Biochemist: The target is an eCIS core domain-containing protein from Bacteroidota, possibly just one domain of it: MKVRIKENSLLAKIAARKMKADKVAIVFGNTIHLHQTTRTEFLDNKEWVCHELKHVEQYKRNGFVVFICKYLFDWLKNGYYNNKFEVEARRSELEIEKIKTTEFI

The starting binder is a nanobody of 116 residues: QVQLQESGGGLVQAGGSLRLSCVASGRSISTDKMVWFRQAPGKERKFVAAIVDPFTRYAESVKGRFTISRDNAKNTVHLQMNSLKPEDTAVYYCHSYDTFNHESYWGKGTQVTVSS

Computed backbone of the complex, before any changes:
Amino acid sequence: MKVRIKENSLLAKIAARKMKADKVAIVFGNTIHLHQTTRTEFLDNKEWVCHELKHVEQYKRNGFVVFICKYLFDWLKNGYYNNKFEVEARRSELEIEKIKTTEFI
Amino acid sequence: QVQLQESGGGLVQAGGSLRLSCVASGRSISTDKMVWFRQAPGKERKFVAAIVDPFTRYAESVKGRFTISRDNAKNTVHLQMNSLKPEDTAVYYCHSYDTFNHESYWGKGTQVTVSS
């Protein structure tokens, strides 16, 4: 799987403000957008990388627009932590060895 | 200040049981990925078990013998260790990963010694 990383992303900065968070990684299609963390720092945090890679897979599985709609609907219904897509992403943090099959571009 | 404190280690004969506890202070661990690692003398720290609700995962060497569980009311994670073997002898470490702030915390470890 090929995944892009974008440092100092405006999209991630906006997300950080809305979430009232310092460091943010947010997935948009096949791109992981970073705010207040570098490519190297992010990639060293294997749990975080696996979490965001699951979101890339969710985009690919559902399609871009459909995934965003499903994510927001589930968020309204279950909240952020219990959102089914976030639950799935947390599960992938248990399997950090699977990062080896990803090419970061 | 976040601190993790392990307890429940000790000396036990092969076939016996121990229950390890990891109590957190300074923040809630209810949404964290919690992991038990162990380190035998002269060896690298190795994964034992993890929990990130509602999922659990175990190393193959401990499946069916060890159970990880969480008590959020007490801000505590447990490792129930049954059918202990001499190769389970190690220092057991509690590890938490904060999914919101992306920070990790380690306990100081508790010694488990299994005699033959």
């Amino acid at each position: 799987m090929k995944v892009r990383i974008k440092e100092n992303s405006l999209l991630a900065k906006i997300a950080a403000r809305k979430m009232k968070a310092d460091k943010v990684a947010i997935v948009f299609g096949n791109t992981i957008h970073l705010h207040q963390t570098t490519r190297t720092e992010f990639l060293d945090n294997k749990e975080w990388v696996c979490h965001e890679l699951k979101h890339v897979e969710q985009y690919k599985r559902n399609g871009f627009v459909v995934f965003i709609c499903k994510y927001l609907f589930d968020w309204l219904k279950n909240g952020y932590y219990n959102n089914k897509f976030e639950v799935e992403a947390r599960r992938s943090e248990l399997e950090i060895e699977k990062i080896k099959t990803t090419e970061f571009i | 200040q976040v601190q993790l404190q392990e307890s429940g280690g000790g000396l036990v004969q092969a076939g016996g049981s121990l229950r390890l506890s990891c109590v957190a202070s300074g923040r809630s661990i209810s949404t964290d990925k919690m992991v038990w690692f162990r380190q035998a003398p002269g060896k690298e720290r190795k994964f034992v078990a993890a929990i990130v609700d509602p999922f659990t995962r175990y190393a193959e060497s401990v499946k069916g013998r060890f159970t990880i569980s969480r008590d959020n009311a007490k801000n505590t994670v447990h490792l129930q260790m049954n059918s202990l073997k001499p190769e389970d002898t190690a220092v057991y470490y509690c590890h938490s990963y904060d999914t919101f702030n992306h920070e990790s915390y380690w306990g100081k470890g508790t010694q488990v010694t299994v005699s033959s």

Which part of the target are we looking at?

Structural biologist: A mostly helical surface, with Glu47 and Trp48 in one stretch and Val87, Arg90, Arg91, Glu93, Leu94 and Glu97 in another. Loops contribute residues such as Asn45 and Tyr81. Numbering is sequential along each chain, without an antibody scheme. All structures here are models, and the effects on binding are computed from them rather than measured. The starting nanobody has no reliable placement on the target.

Biochemist: The first round is S30Y, in the binder's CDR1. What happens?

Structural biologist: Computed binding goes down. A small polar side chain becomes a large aromatic one, but neither version docks convincingly, so contacts offer no explanation. The starting design remains the current lead.

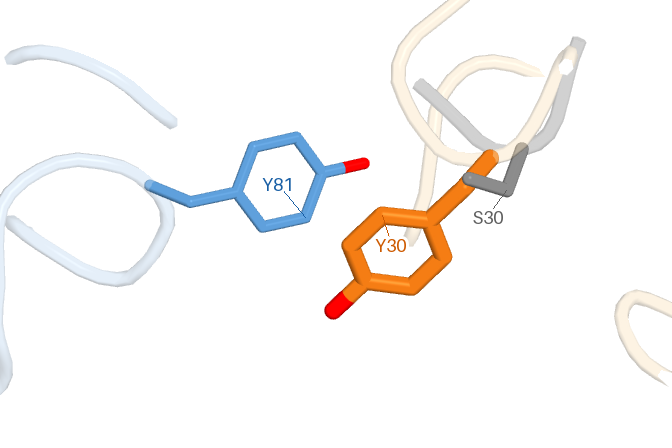
S30Y beside the target's Tyr81, with the old side chain gray, the new one orange and target residues blue. These views use one predicted model apiece and draw its polar contacts as dashes; the text follows the consensus of the predictions, so the two can differ.

Biochemist: And K33Y, in the same loop?

Structural biologist: It is predicted to bind more weakly. The mutation trades a flexible positive side chain for a neutral ring, and the placement stays uncertain. Lys33 is kept.

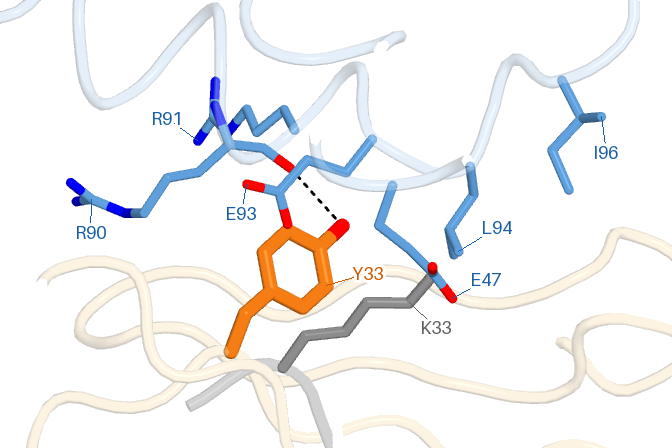
K33Y with target residues including Glu47, Glu93 and Leu94.

Biochemist: What about F100L/H102Y in CDR3?

Structural biologist: Computed binding goes down here too. One position loses its ring and the other gains a larger one. With no trustworthy complex before or after, I can't separate their effects, and neither is carried forward.

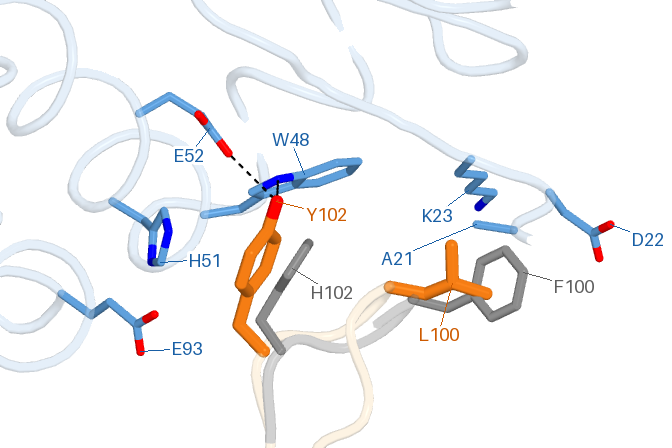
F100L/H102Y, the old binder laid onto the new pose, with target residues including Lys23, Trp48 and His51.

Biochemist: How does F55I/T99R fare, across CDR2 and CDR3?

Structural biologist: This design is predicted to bind more tightly and becomes the current lead. A defined interface now appears. The binder's Ile55 rests against the target's Leu94 and Arg91, whose long carbon stem can suit a hydrophobic neighbor. The binder's Arg99 forms a salt bridge with the target's Glu93 and lies against its Arg90, despite the like charges. Either mutation, or both, could be responsible.

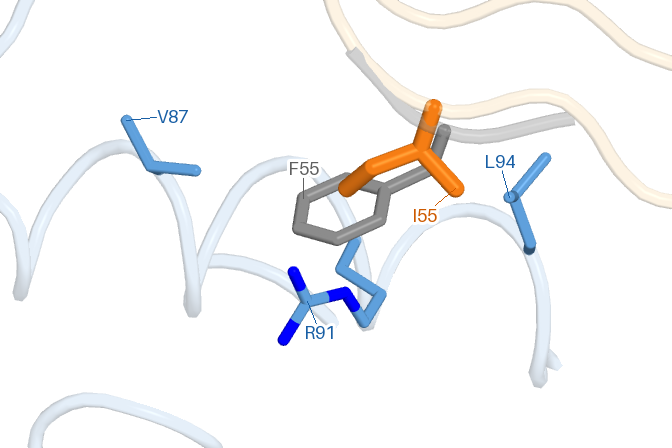
F55I with the target's Val87, Arg91 and Leu94.

Biochemist: On that background, what does V52P/Y97F do?

Structural biologist: Computed binding goes down sharply, and the placement becomes uncertain again. In the current lead, the binder's Val52 in CDR2 sits against the target's Arg90 and Leu94, and its Tyr97 in CDR3 against Asn45 and Glu47. Proline could distort the loop, while phenylalanine lacks a hydroxyl that may suit those polar neighbors. Both are dropped.

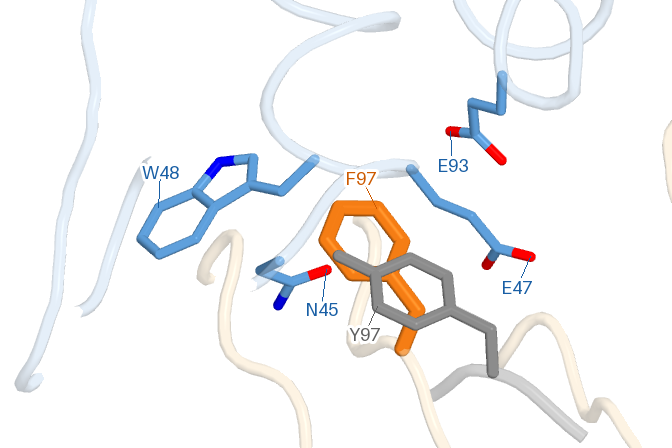
Y97F with the target's Asn45, Glu47, Trp48 and Glu93.

Biochemist: Then S104H, in CDR3?

Structural biologist: Computed binding goes up by a large margin, making this the current lead. The binder's Ser104 has no lasting contact, whereas His104 hydrogen-bonds to the target's Asn45. The longer side chain probably reaches a partner that serine cannot. The gain comes despite losses elsewhere: the binder's Asp53 gives up a backbone hydrogen bond to Arg90, its Pro54 leaves Val87, and its Tyr97 comes away from Asn45.

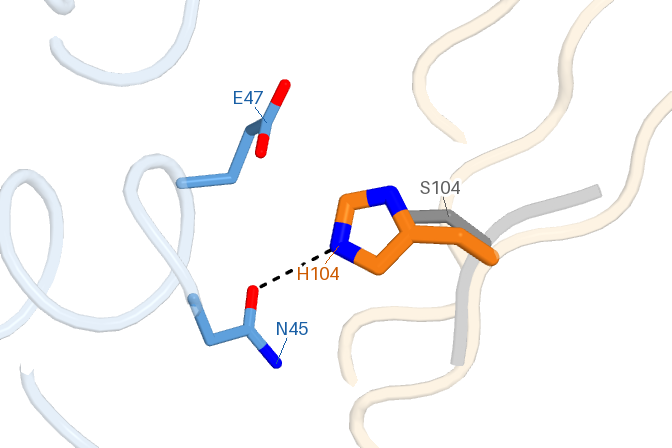
S104H with the target's Asn45 and Glu47.

Biochemist: What if I55F restores the original residue there?

Structural biologist: It is predicted to bind far more weakly, so Ile55 stays. Its contacts with the target's Arg91 and Leu94 give way to an unsettled complex. This isolates a preference for isoleucine over phenylalanine in this background, though the contacts don't reveal why.

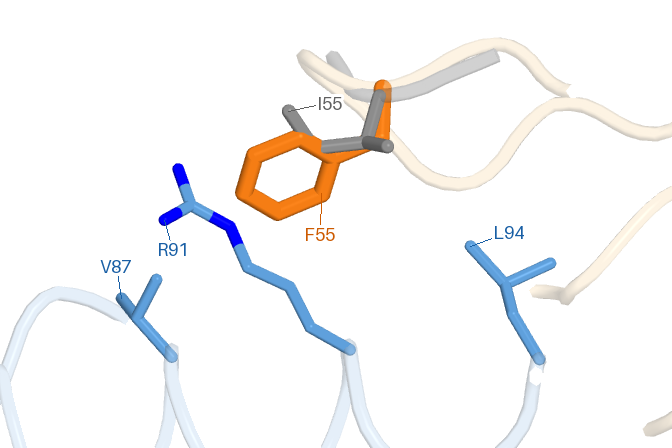
I55F laid onto the earlier design's pose, with the target's Val87, Arg91 and Leu94.

Biochemist: And D53S/Y97G?

Structural biologist: Computed binding goes down, and the pair is set aside. The binder's Tyr97 lies against the target's Glu47, Trp48 and Glu93, and glycine keeps none of that. The nanobody shifts: Ser53 gains a backbone hydrogen bond to the target's Arg91, where Asp53 has no stable contact, and the binder's Thr31 moves from Tyr81 to Asn82, Val87 and Arg90. The binder's Lys33 loses its packing with Glu47 and its hydrogen bond to the Glu93 backbone. The new contacts apparently fail to repay the old ones.

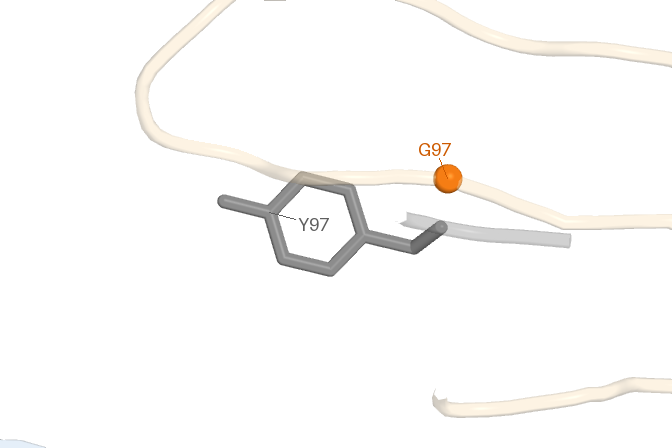
Y97G, the old binder laid onto the new pose, with no target residue close enough to be drawn.

Biochemist: What comes of I55K?

Structural biologist: Predicted binding is much weaker, with no dependable placement, and the current lead stands. Where the binder's isoleucine meets the target's Leu94 and Arg91, lysine would put a positive charge beside a hydrophobic residue and another positive one. That is a plausible cause.

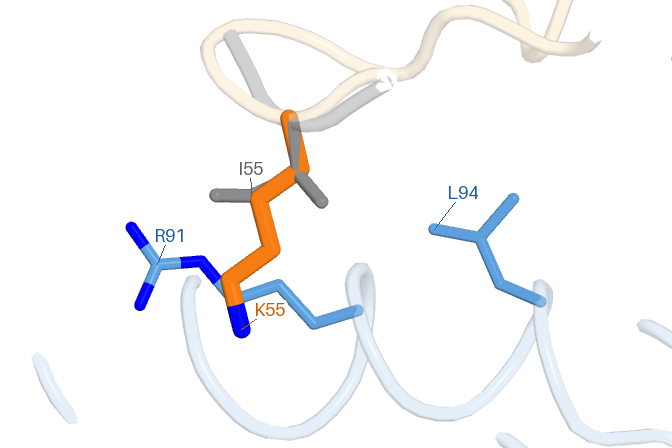
I55K laid onto the earlier design's pose, with the target's Arg91 and Leu94.

Biochemist: How about P54E/I55Y?

Structural biologist: It is predicted to bind far more tightly and takes over as the current lead. The binder's Tyr55 keeps the contact with the target's Arg91, though not with Leu94. Pro54 only grazes Arg91, and Glu54 has no persistent partner. The new contacts come from the binder's Arg57, which hydrogen-bonds to the target's Leu94 backbone and forms a salt bridge with its Glu97. Removing proline may let CDR2 settle differently, or tyrosine may suit the arginine; the pair doesn't distinguish these. It does show that a ring can be accommodated at position 55.

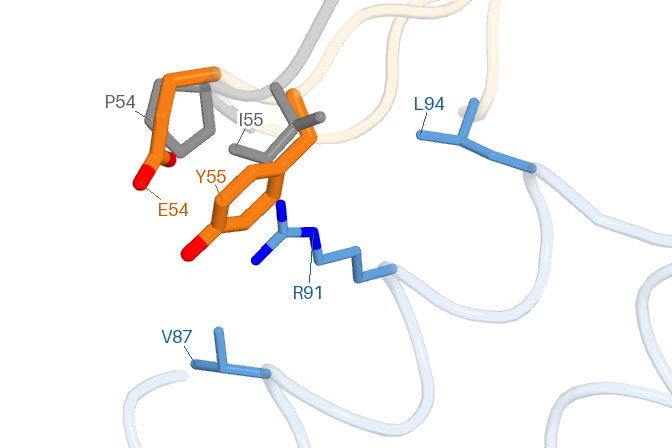
P54E/I55Y with the target's Val87, Arg91 and Leu94.

Biochemist: What does Y97H do by itself?

Structural biologist: Computed binding goes down steeply, and the model no longer settles on a placement. In the current lead, the binder's Tyr97 lies against the target's Asn45, Glu47 and Trp48. Histidine's smaller ring probably covers that surface less well, so tyrosine is retained.

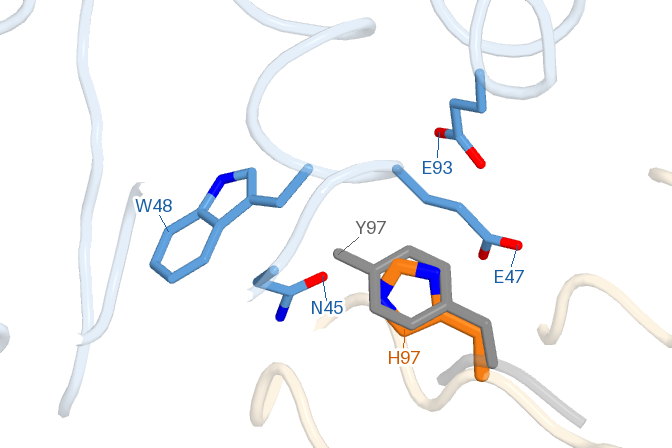
Y97H with the target's Asn45, Glu47, Trp48 and Glu93.

Biochemist: And D53T/Y55E, in CDR2?

Structural biologist: That variant is predicted to bind much more weakly, docks ambiguously and is discarded. In the current lead, the binder's Asp53 hydrogen-bonds to the target's Tyr81 and forms a salt bridge with Arg90, which neutral threonine cannot do. Glutamate also removes the ring that lies against the target's Arg91. An acid near that arginine sounds attractive, but it doesn't rescue this pair.

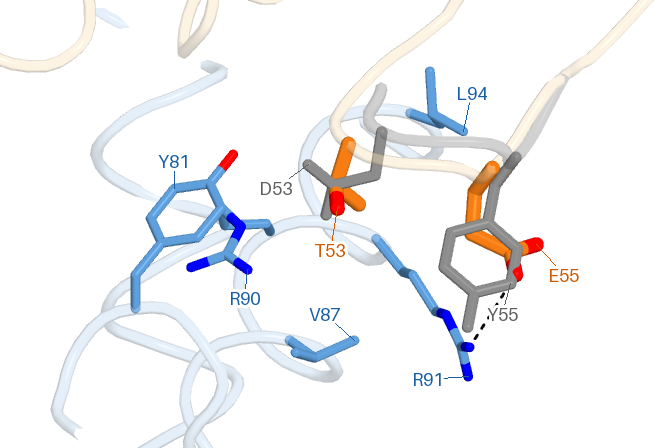
D53T/Y55E with target residues including Tyr81, Arg90 and Arg91.

Biochemist: What is the result for Y97Q/E103D?

Structural biologist: Computed binding goes down a long way, no clear complex emerges, and the current lead is unchanged. The binder's Glu103 only brushes the target's Lys23, while Tyr97 has its broad contact with Asn45, Glu47 and Trp48. I suspect the lost ring matters more, although the shorter acid could contribute.

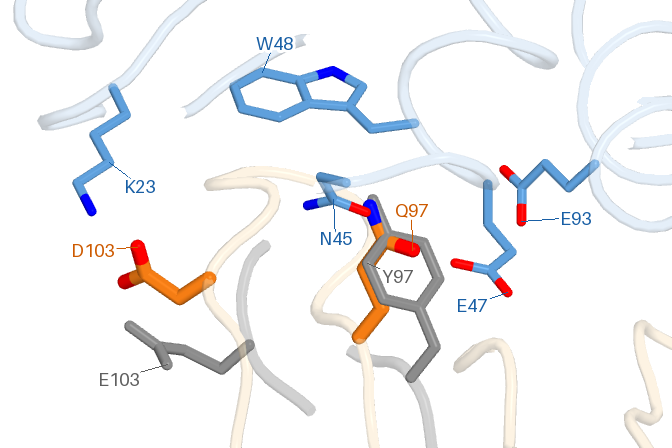
Y97Q/E103D with target residues including Lys23, Asn45, Glu47 and Trp48.

Biochemist: How does K33R/Y97H compare?

Structural biologist: It is predicted to bind far more weakly and is not kept. The binder's Lys33 lies against the target's Glu47 and Glu93, with a salt bridge to the first and a hydrogen bond to the backbone of the second. Arg33 keeps the packing and salt bridge and reaches Leu94, but loses that hydrogen bond. His97 merely skims tyrosine's former partners, and the binder's His102 loses its backbone hydrogen bond to Asn45. Since Y97H alone is already costly, I can't blame the arginine.

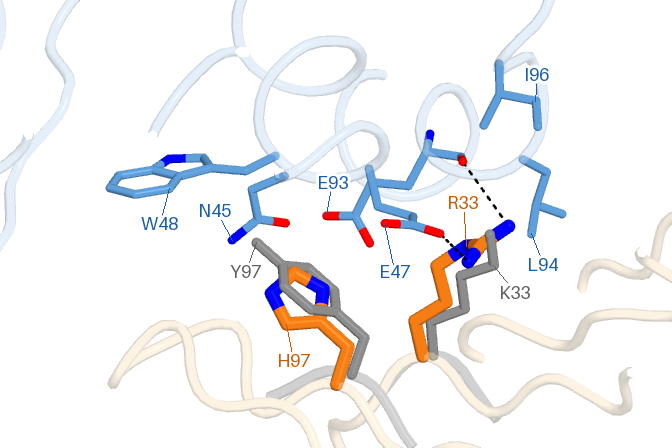
K33R/Y97H with target residues including Glu47, Trp48, Glu93 and Leu94.

Biochemist: What about V52N/T56I?

Structural biologist: Computed binding goes down substantially, so both are left behind. Polar Asn52 gives up valine's packing against the target's Arg90 and Leu94 and only grazes Glu93. Ile56 loses threonine's faint contact with Leu94. The binder's Glu54 takes over the Arg90 salt bridge from Asp53, which now rests against Tyr81, and the binder's Lys33 loses its hold on Glu93. Valine may serve as a hydrophobic support for the polar contacts around it.

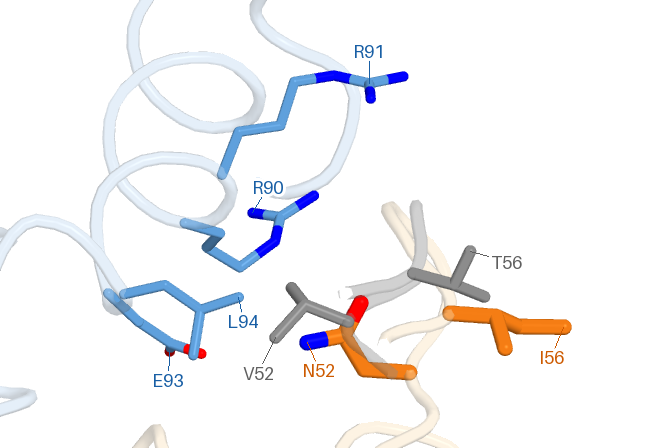
V52N/T56I with the target's Arg90, Arg91, Glu93 and Leu94.

Biochemist: And A50T/V52A?

Structural biologist: Predicted binding is far weaker, the placement is doubtful, and the current lead holds. The binder's Ala50 is only just in contact with the target's Leu94. Threonine might crowd that spot, while alanine at 52 probably fills less of the space against Arg90 and Leu94.

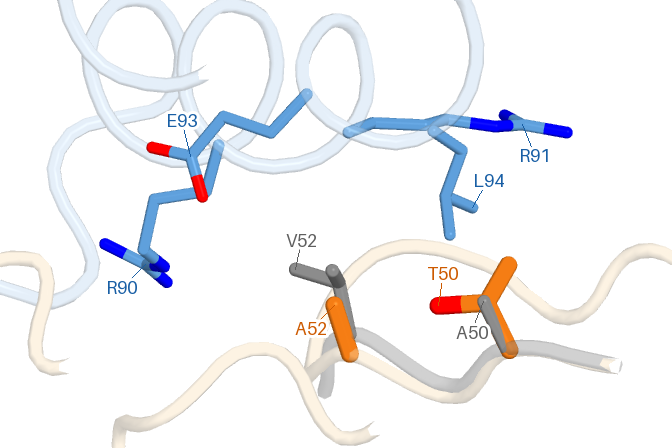
A50T/V52A laid onto the earlier design's pose, with the target's Arg90, Arg91, Glu93 and Leu94.

Biochemist: What does R99Q do?

Structural biologist: Computed binding stays about the same, and Arg99 is retained. The binder's Gln99 still lies against the target's Arg90, and a hydrogen bond replaces the salt bridge to Glu93. Relief from the repulsion with Arg90 may offset the lost attraction.

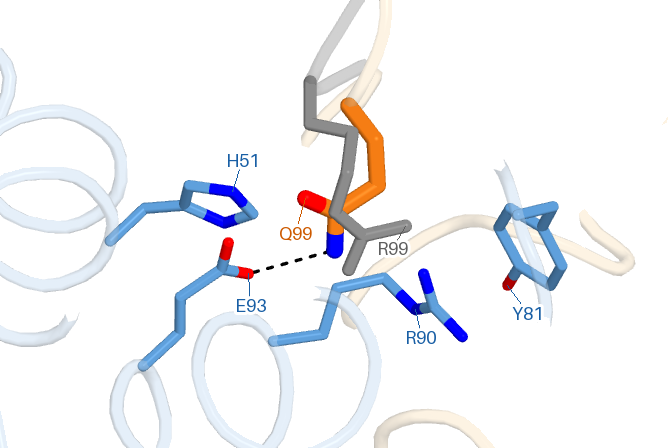
R99Q with the target's His51, Tyr81, Arg90 and Glu93.

Biochemist: Which design comes out best overall?

Structural biologist: The one carrying P54E/F55Y/T99R/S104H, which has a confidently modelled interface and is predicted to bind far more tightly than the start: QVQLQESGGGLVQAGGSLRLSCVASGRSISTDKMVWFRQAPGKERKFVAAIVDEYTRYAESVKGRFTISRDNAKNTVHLQMNSLKPEDTAVYYCHSYDRFNHEHYWGKGTQVTVSS

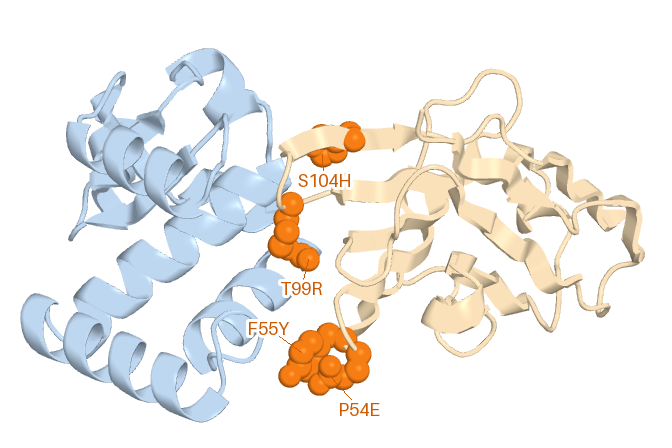
The whole final complex, with the target pale blue, the binder pale orange and side chains that differ from the start as orange spheres.

Biochemist: So what does this target want from a binder?

Structural biologist: Around the target's Asn45, Glu47 and Trp48, the predictions favor a large aromatic residue, the binder's Tyr97, supported by hydrogen bonds from His104 and the His102 backbone. At Arg90, Arg91 and Leu94 they favor compact, hydrophobic Val52 and an uncharged packing residue at 55, either isoleucine beside Pro54 or, better, tyrosine beside Glu54.

Complementary charges surround that packing: the binder's Lys33 meets the target's Glu47, Asp53 meets Arg90, and Arg57 meets Glu97. The binder's Thr31 and Phe100 rest against the target's Tyr81. Position 99 accepts a long polar side chain that reaches Glu93, charged or not.

The predictions argue against shrinking Tyr97, replacing Val52, or putting a charge at 55, and against phenylalanine there beside Pro54. Much of that evidence comes from paired mutations, so it is firmest for Y97H, I55K and I55F, each of which lowers computed binding sharply on its own.